Fitting a nanobody to an inner spore coat protein

How do you grip a surface that is part oily and part charged? This site on an inner spore coat protein from Bacillales mixes leucines and a phenylalanine with histidines, lysines, a glutamate and neutral polar residues, spread over helices and loops. A binder has to cover the nonpolar parts without leaving buried polar groups short of partners.

The target sequence: MNYFQRNPAYYHTPYGTYNYWQYPNDQYPNRQNNVDVTIFSESLGAYRQLLKDASNVLNHLADSKTFAAQVMGAAQVSNQKEVDHLIKSLGVKSDFEVSYNPDGIHLKFWAHVKGSECCKLDMAIRWR

The starting nanobody: QVQLVESGGGLVQVGGSLRLSCVVSGSFDEILMMGWYRQAPGKRREMVADIFGNGNTEYAGSVKGRFTISRDNAKKTSYLQMNNVKPEDTGVYYCRLLSPSTYWGQGTQVTVSS

The two are predicted to dock like this:
């Protein structure tokens, strides 16, 4: 049955573990040295906060029918100040906007890294 | 059952100060926000000040710099310190708790006289 599902560990050489990505002086080492992931890594961290904030809002809407009814009720009468107050009360740390229409609610979250917008999250949920 | 009881209302002279208190009793899950709203005769109830669970506050533009909302978590009480009051501050002041359900107090009258 088992030929070899070969993982790289089975092909050790006397000079240590090799694979084709580790050969000296191949075309790959210089490309790795030119990659700066600082902004990308910071943006990924910022995106984690967007997800935490969105999850917090989702959980309250999903776990409390009375909270959800208050948000939906305020939206139905176009009371934007009350909708904003309800969402703000959840302690969202990211910048956000809430918009809605008769079909649903949109929550948009975004963040900045080094003064530029790095990332955004748009959560759209139908009322019905 | 959750109950909110306001106190501290009454007559105050223009330019004077008044402190309102709202004591919360009963069982509730969490304090997301406590707030103060007011209603003058013939007008809709309007937000005056909010304090959120994280301690952040918001104020209506007409009271910013004159009113201060605060809370004492041990006493389950919110306070509205009203300074330099004006005739337009006259109305019934209502305490609000969001937990996540909304609860209202019965209101306390504030009348600003010259």
């Amino acid at each position: 049955m088992n030929y070899f599902q070969r993982n790289p560990a089975y092909y050790h050489t006397p000079y240590g573990t090799y694979n084709y990505w580790q050969y000296p002086n191949d075309q790959y080492p210089n490309r790795q040295n030119n990659v700066d992931v600082t902004i990308f890594s910071e943006s990924l961290g910022a995106y984690r906060q967007l997800l935490k904030d969105a999850s917090n809002v989702l959980n309250h809407l999903a776990d409390s029918k009375t909270f959800a009814a208050q948000v939906m009720g305020a939206a139905q009468v176009s009371n934007q100040k009350e909708v904003d107050h309800l969402i703000k009360s959840l302690g969202v740390k990211s910048d956000f906007e809430v918009s809605y229409n008769p079909d649903g609610i949109h929550l948009k979250f975004w963040a900045h890294v080094k003064g530029s917008e790095c990332c955004k999250l748009d959560m759209a949920i139908r009322w019905r | 059952q959750v109950q909110l009881v306001e106190s501290g209302g009454g007559l105050v002279q223009v330019g004077g100060s008044l402190r309102l208190s709202c004591v919360v009793s009963g069982s509730f899950d969490e304090i997301l926000m406590m707030g103060w709203y007011r209603q003058a005769p013939g007008k809709r109830r309007e937000m005056v000040a909010d304090i959120f669970g994280n301690g952040n506050t918001e104020y209506a533009g007409s009271v910013k710099g004159r009113f201060t909302i605060s809370r004492d978590n041990a006493k389950k009480t919110s306070y509205l310190q009203m300074n330099n009051v004006k005739p337009e501050d006259t109305g019934v002041y209502y305490c609000r708790l969001l937990s996540p359900s909304t609860y209202w107090g019965q209101g306390t009258q504030v009348t600003v006289s010259s």

Every structure here, and every verdict on binding, comes from computation rather than measurement. Residues are numbered sequentially along each chain, not by an antibody scheme. All changes are in the nanobody, mostly around its binding loops, CDR1 to CDR3. Each mutant is built from the current lead and compared with it, beginning with the starting design.

Problem: D29 has no steady partner, while T102 hydrogen bonds to target Q70. True or false: with D29E+T102S, predicted binding falls below the current lead's.

Solution: True, it is predicted to bind less well, and no reliable bound structure emerges. Both changes keep their functional groups, so the contacts offer no clear explanation.

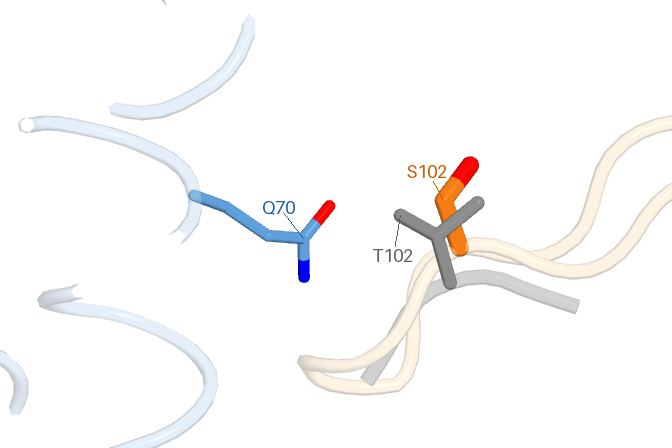
T102S beside target Q70, with the old side chain gray, the new one orange and the target residue blue. The close-ups each come from a single predicted structure, whose polar contacts are dashed; the discussion ignores those that don't recur across predictions.

Problem: In CDR2, F52 rests against target K88 and S89, and N54 grazes target G91. If F52L+N54G were the only difference, would predicted binding stay the same?

Solution: No, it is expected to decrease, and the nanobody's placement is uncertain. Leucine may fit this spot poorly, or glycine may make the loop too flexible.

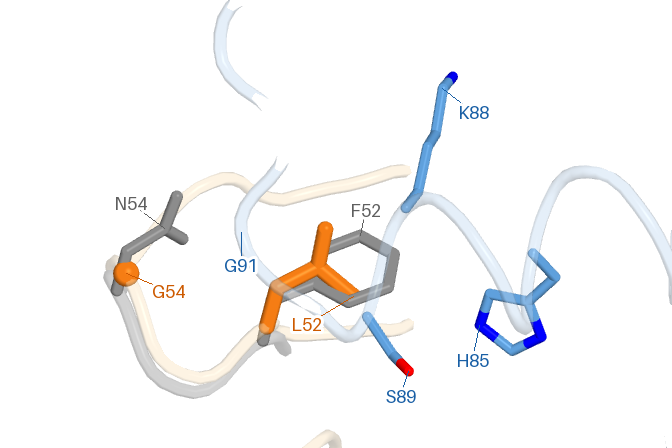
F52L+N54G with target H85, K88, S89 and G91.

Problem: N54 skims target G91, while E58 hydrogen bonds to target H85 and forms a salt bridge with target K88. Does N54S+E58D weaken the modelled interaction?

Solution: Yes, the modelled interaction weakens, with no dependable pose. Aspartate keeps the charge but is one carbon shorter, so it may struggle to reach those partners.

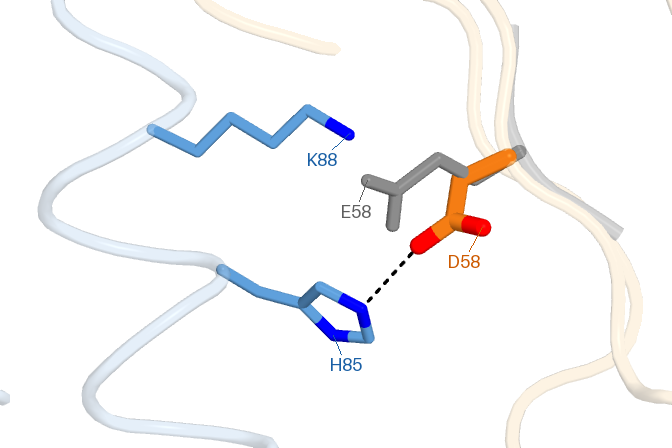
E58D with target H85 and K88.

Problem: F52 lies against target K88 and S89, and E58 pairs with target H85 and K88. True or false: F52Y+E58D lowers predicted binding.

Solution: True, predicted binding drops and the complex is poorly defined. The shorter acid is again a suspect, though it cannot be separated from tyrosine's added hydroxyl.

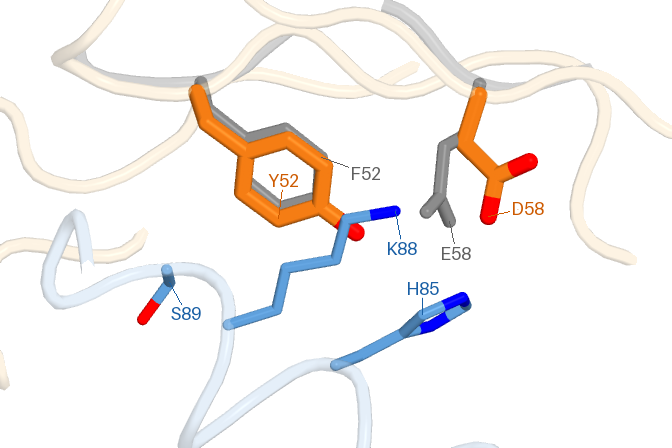
F52Y+E58D with target H85, K88 and S89.

Problem: E30 brushes target H60, and S101 hydrogen bonds to target T66. With E30L+S101Q as the only difference, would computed binding hold steady?

Solution: No, computed binding decreases, leaving no trustworthy contacts to inspect. Leucine may be a poor neighbour for the polar histidine, or glutamine may be too long to reproduce serine's bond.

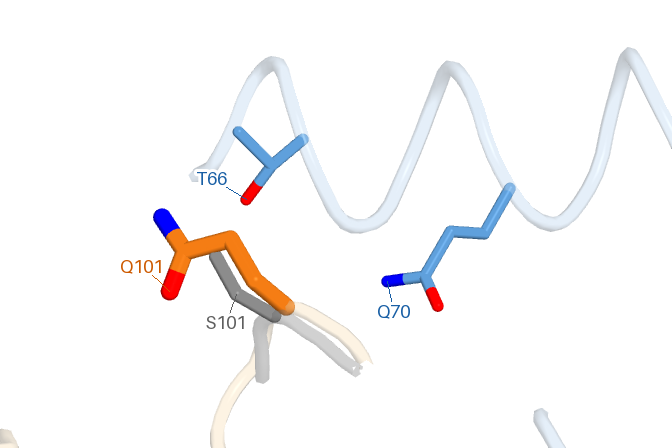
S101Q overlaid on the lead's pose, with target T66 and Q70.

Problem: E58 makes polar contacts with target H85 and K88, as S101 does with target T66. Does E58Y+S101L weaken the predicted interaction?

Solution: Yes, it is predicted to weaken, with no clear docking position. Giving up polar contacts in two loops at once may cost too much in this particular background. The starting design remains the current lead.

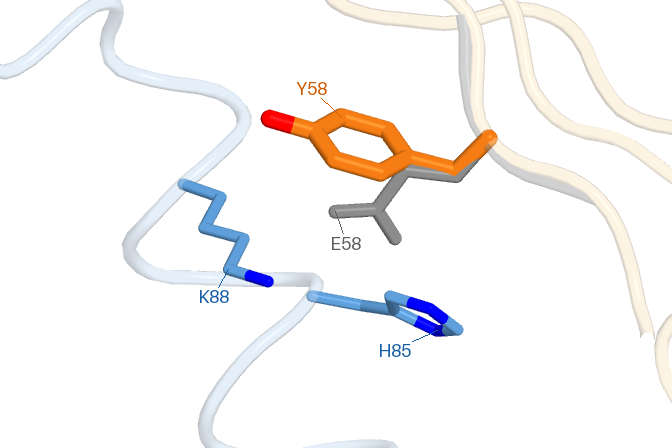
E58Y overlaid on the lead's pose, with target H85 and K88.

Problem: D29 lacks a regular partner, and F52 leans on target K88 and S89. True or false: with D29E+F52T, the nanobody is no longer expected to bind as well as the current lead.

Solution: False; it is now predicted to bind far better. E29 hydrogen bonds to target S64, and T52 sits against target S89 and G91. Nanobody L32 gains contact with target F67, and nanobody M33 with target H85 and S89. Meanwhile, nanobody M47 leaves target H85, and nanobody S101 and T102 lose their hydrogen bonds.

Perhaps the smaller threonine lets the nanobody settle differently while the longer glutamate extends its reach, but neither change is tested alone. Both go into the new lead.

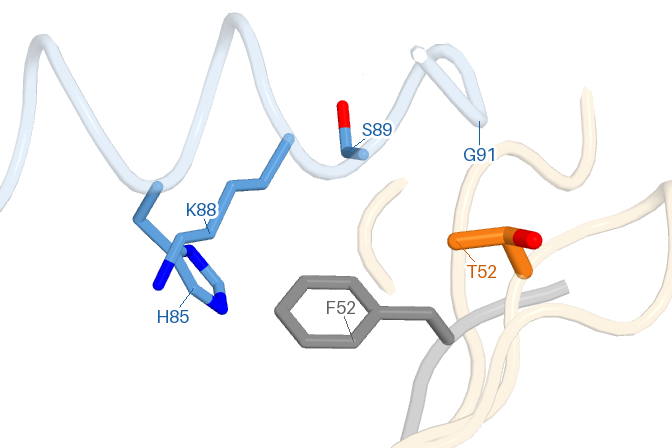
F52T with target H85, K88, S89 and G91.

Problem: In CDR3, L98 contacts target L86. P100 rests on target T66 and F67, with a backbone hydrogen bond to target Q70, and S101 just reaches target T66 and Q70. Would L98S+P100L+S101H leave predicted binding the same?

Solution: No, predicted binding falls sharply, and no convincing complex forms. Losing a nonpolar side chain and proline's rigid ring could both strip away packing and reshape the loop.

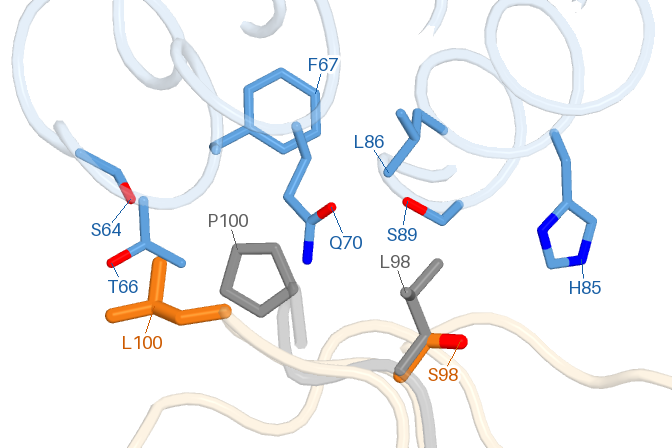
L98S+P100L overlaid on the lead's pose, with target residues including T66, F67, Q70 and L86.

Problem: N56 touches target G91 and hydrogen bonds to the backbone of target G91 and V92, while L98 meets target L86. Does N56I+L98V weaken the modelled interaction?

Solution: No, the modelled interaction tightens. I56 lies against target G91 and K93, and V98 against target S89. Nanobody M33 adds packing with target K88, and nanobody R96 with target H85. Lysine's long carbon chain can be a good partner for isoleucine, so the new packing may outweigh the lost hydrogen bonds. Both changes carry forward.

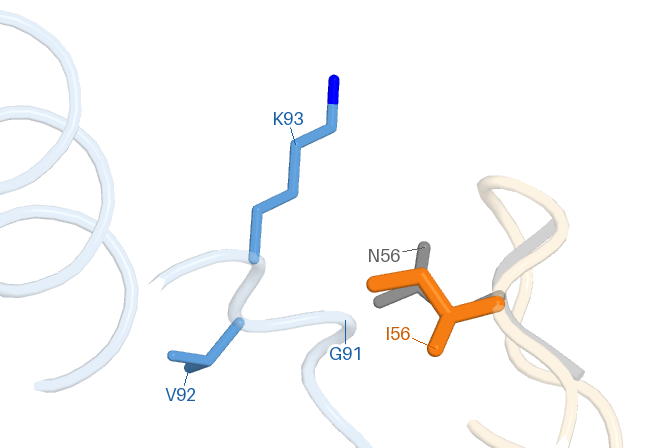
N56I with target G91, V92 and K93.

Problem: T52 fits against target S89 and G91, and P100 against target T66 and F67. True or false: T52N+P100A reduces predicted binding.

Solution: True, it is predicted to bind far less well, and its position is unresolved. Asparagine lacks threonine's compact branched shape, and alanine offers less surface and stiffness than proline. Either could be responsible.

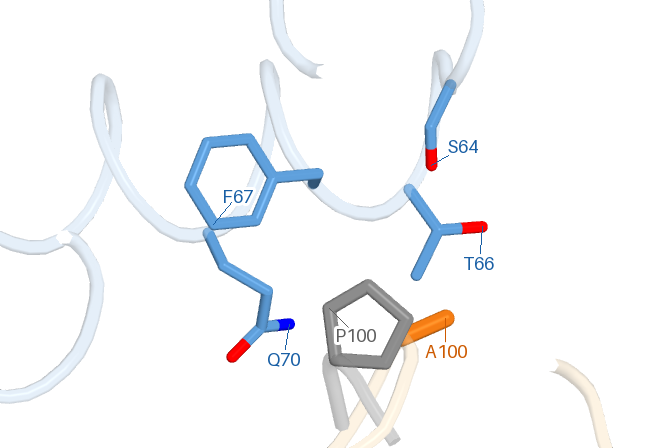
P100A overlaid on the lead's pose, with target S64, T66, F67 and Q70.

Problem: L32 in CDR1 nestles against target F67, S89 and L90, and T52 meets target S89 and G91. If only L32P+T52S were introduced, would computed binding be unchanged?

Solution: No, computed binding drops steeply, without a credible pose. Proline may distort CDR1 and uncover the nonpolar patch, while serine lacks a methyl group that may help threonine pack.

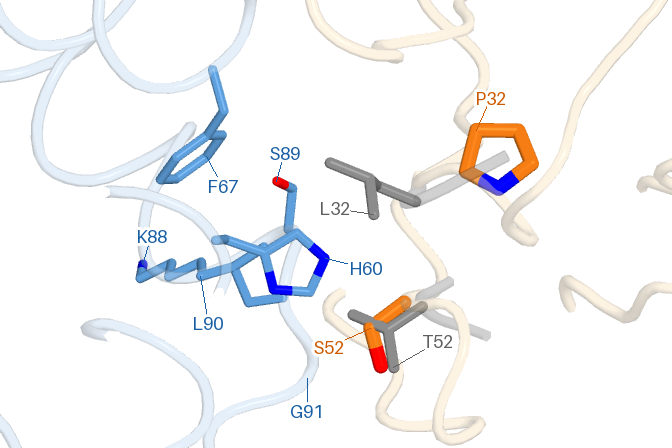
L32P+T52S overlaid on the lead's pose, with target residues including F67, S89, L90 and G91.

Problem: E58 forms a salt bridge with target K88. S101 only skims target T66 and Q70, as T102 does target E82. Does E58Y+S101I+T102S weaken the predicted interaction?

Solution: No, it is predicted to tighten, and this mutant becomes the current lead. Y58 lies against target K88, I101 covers target T66 and Q70, and S102 stays at the fringe of target E82. The nanobody's framework residue Y37 gains a hydrogen bond to target H85, while its M33 loses contact with target K88.

The larger side chains plausibly pack against the carbon portions of polar residues. The similar E58Y+S101L fared worse in the starting design, where S101 had a hydrogen bond to lose, so background or side-chain shape may matter.

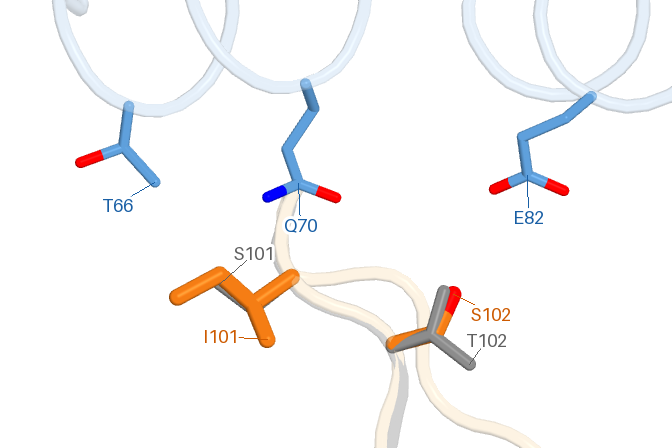
S101I+T102S with target T66, Q70 and E82.

Problem: N54 now touches target G91 and hydrogen bonds to its backbone, while P100 sits on target T66 and F67. True or false: with N54H+P100M, predicted binding falls short of the current lead's.

Solution: True, predicted binding is much weaker, and the bound arrangement is uncertain. Histidine may be too bulky for the backbone contact, and flexible methionine may fail to hold CDR3 as proline does.

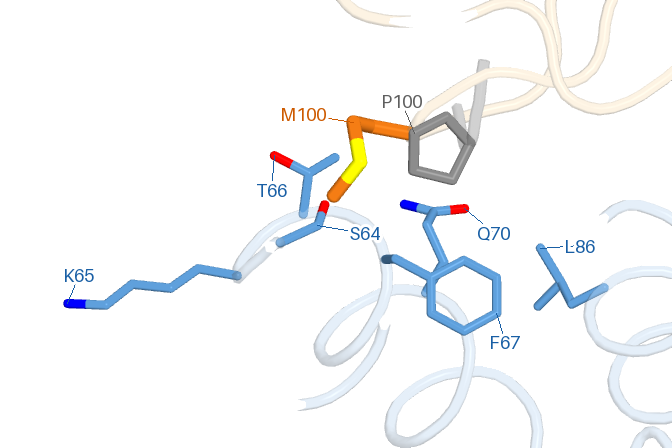
P100M overlaid on the lead's pose, with target residues including T66, F67 and Q70.

Problem: L32 contacts target F67, S89 and L90, and I101 contacts target T66 and Q70. With L32V+I101Y as the sole difference, would modelled binding remain the same?

Solution: No, modelled binding decreases greatly, with no reliable placement. Valine may be too short to span leucine's patch, or tyrosine too large for isoleucine's space.

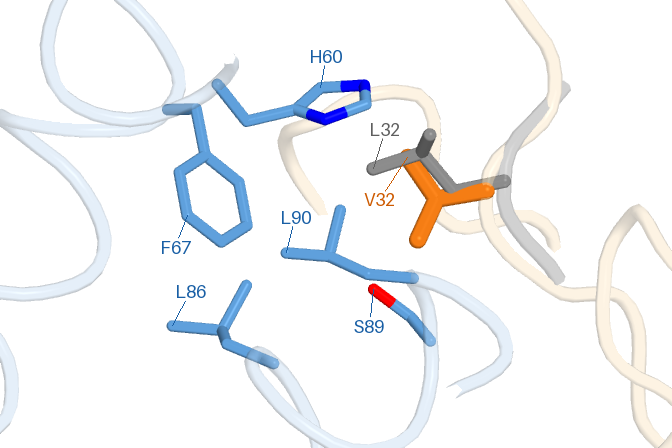
L32V overlaid on the lead's pose, with target residues including F67, S89 and L90.

Problem: I56 rests against target G91 and K93, and Y58 against target K88. Does I56P+Y58K weaken the computed interaction?

Solution: Yes, the computed interaction is far weaker, and its geometry is unclear. The new lysine may repel target K88, and proline may strain the CDR2 backbone.

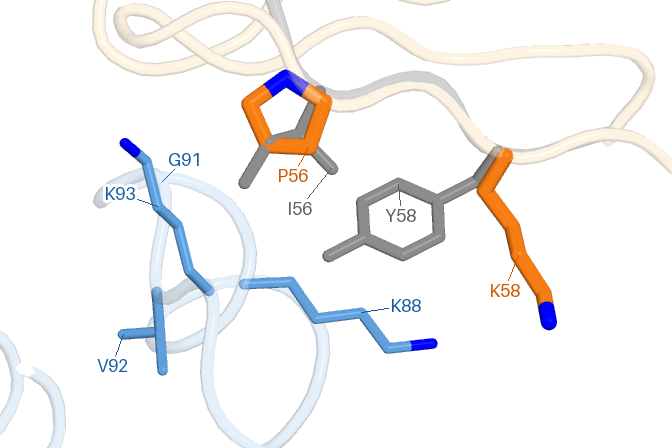
I56P+Y58K overlaid on the lead's pose, with target K88, G91, V92 and K93.

Problem: L32 covers target F67, S89 and L90, T52 meets target S89 and G91, and N54 bonds to the backbone of target G91. True or false: L32I+T52S+N54D lowers expected binding.

Solution: True, it is expected to bind far less well, and no settled pose appears. These changes look mild, but they move a branch, remove a methyl group and replace a hydrogen bond donor with a charge. Any of them could spoil a close fit.

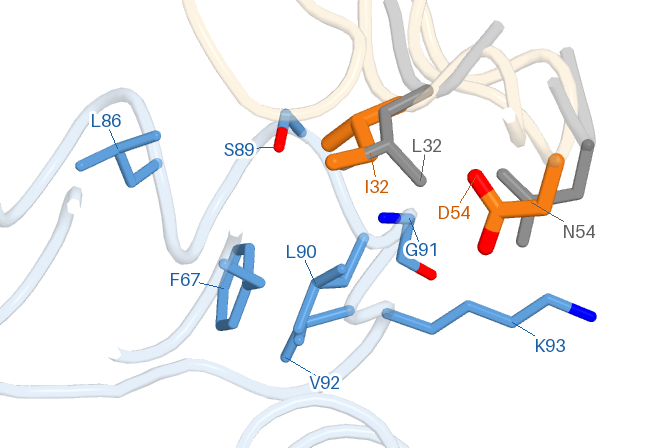
L32I+N54D overlaid on the lead's pose, with target residues including F67, S89, L90 and G91.

The best design overall carries D29E+F52T+N56I+E58Y+L98V+S101I+T102S. It is predicted to bind far better than the start, with a confidently modelled interface.

Its sequence: QVQLVESGGGLVQVGGSLRLSCVVSGSFEEILMMGWYRQAPGKRREMVADITGNGITYYAGSVKGRFTISRDNAKKTSYLQMNNVKPEDTGVYYCRLVSPISYWGQGTQVTVSS

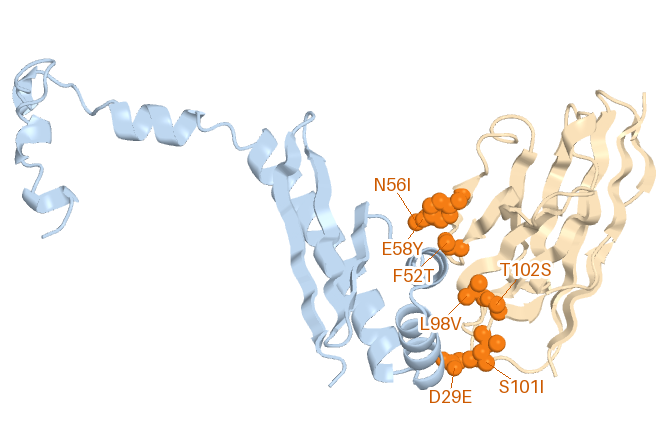
The whole final complex, with the target pale blue, the nanobody pale orange and the side chains that differ from the start as orange spheres.

So what does this target want? The predictions favor closely fitted packing: leucine at nanobody position 32 against target F67 and L90, methionine at 33 against target H85 and S89, and compact threonine at 52 and valine at 98 beside target S89. They also favor proline at 100 and isoleucine at 101 over target T66, F67 and Q70, with isoleucine at 56 and tyrosine at 58 along the target's lysines.

Polar partners complete the modelled fit. Nanobody E29 bonds to target S64 and T66, nanobody E30 to target H60, and nanobody N54 to the backbone of target G91. The nanobody's Y37, D50 and R96 all hydrogen bond to target H85, and that arginine also forms a salt bridge with target E82.

Because the changes come in groups, the warnings are inferences. The predictions lean against replacing nanobody L32, N54 or P100, trimming its T52 to serine, adding proline at 32 or 56, or facing target K88 with a positive charge. At this site, they favor matching a side chain's shape as carefully as its chemistry.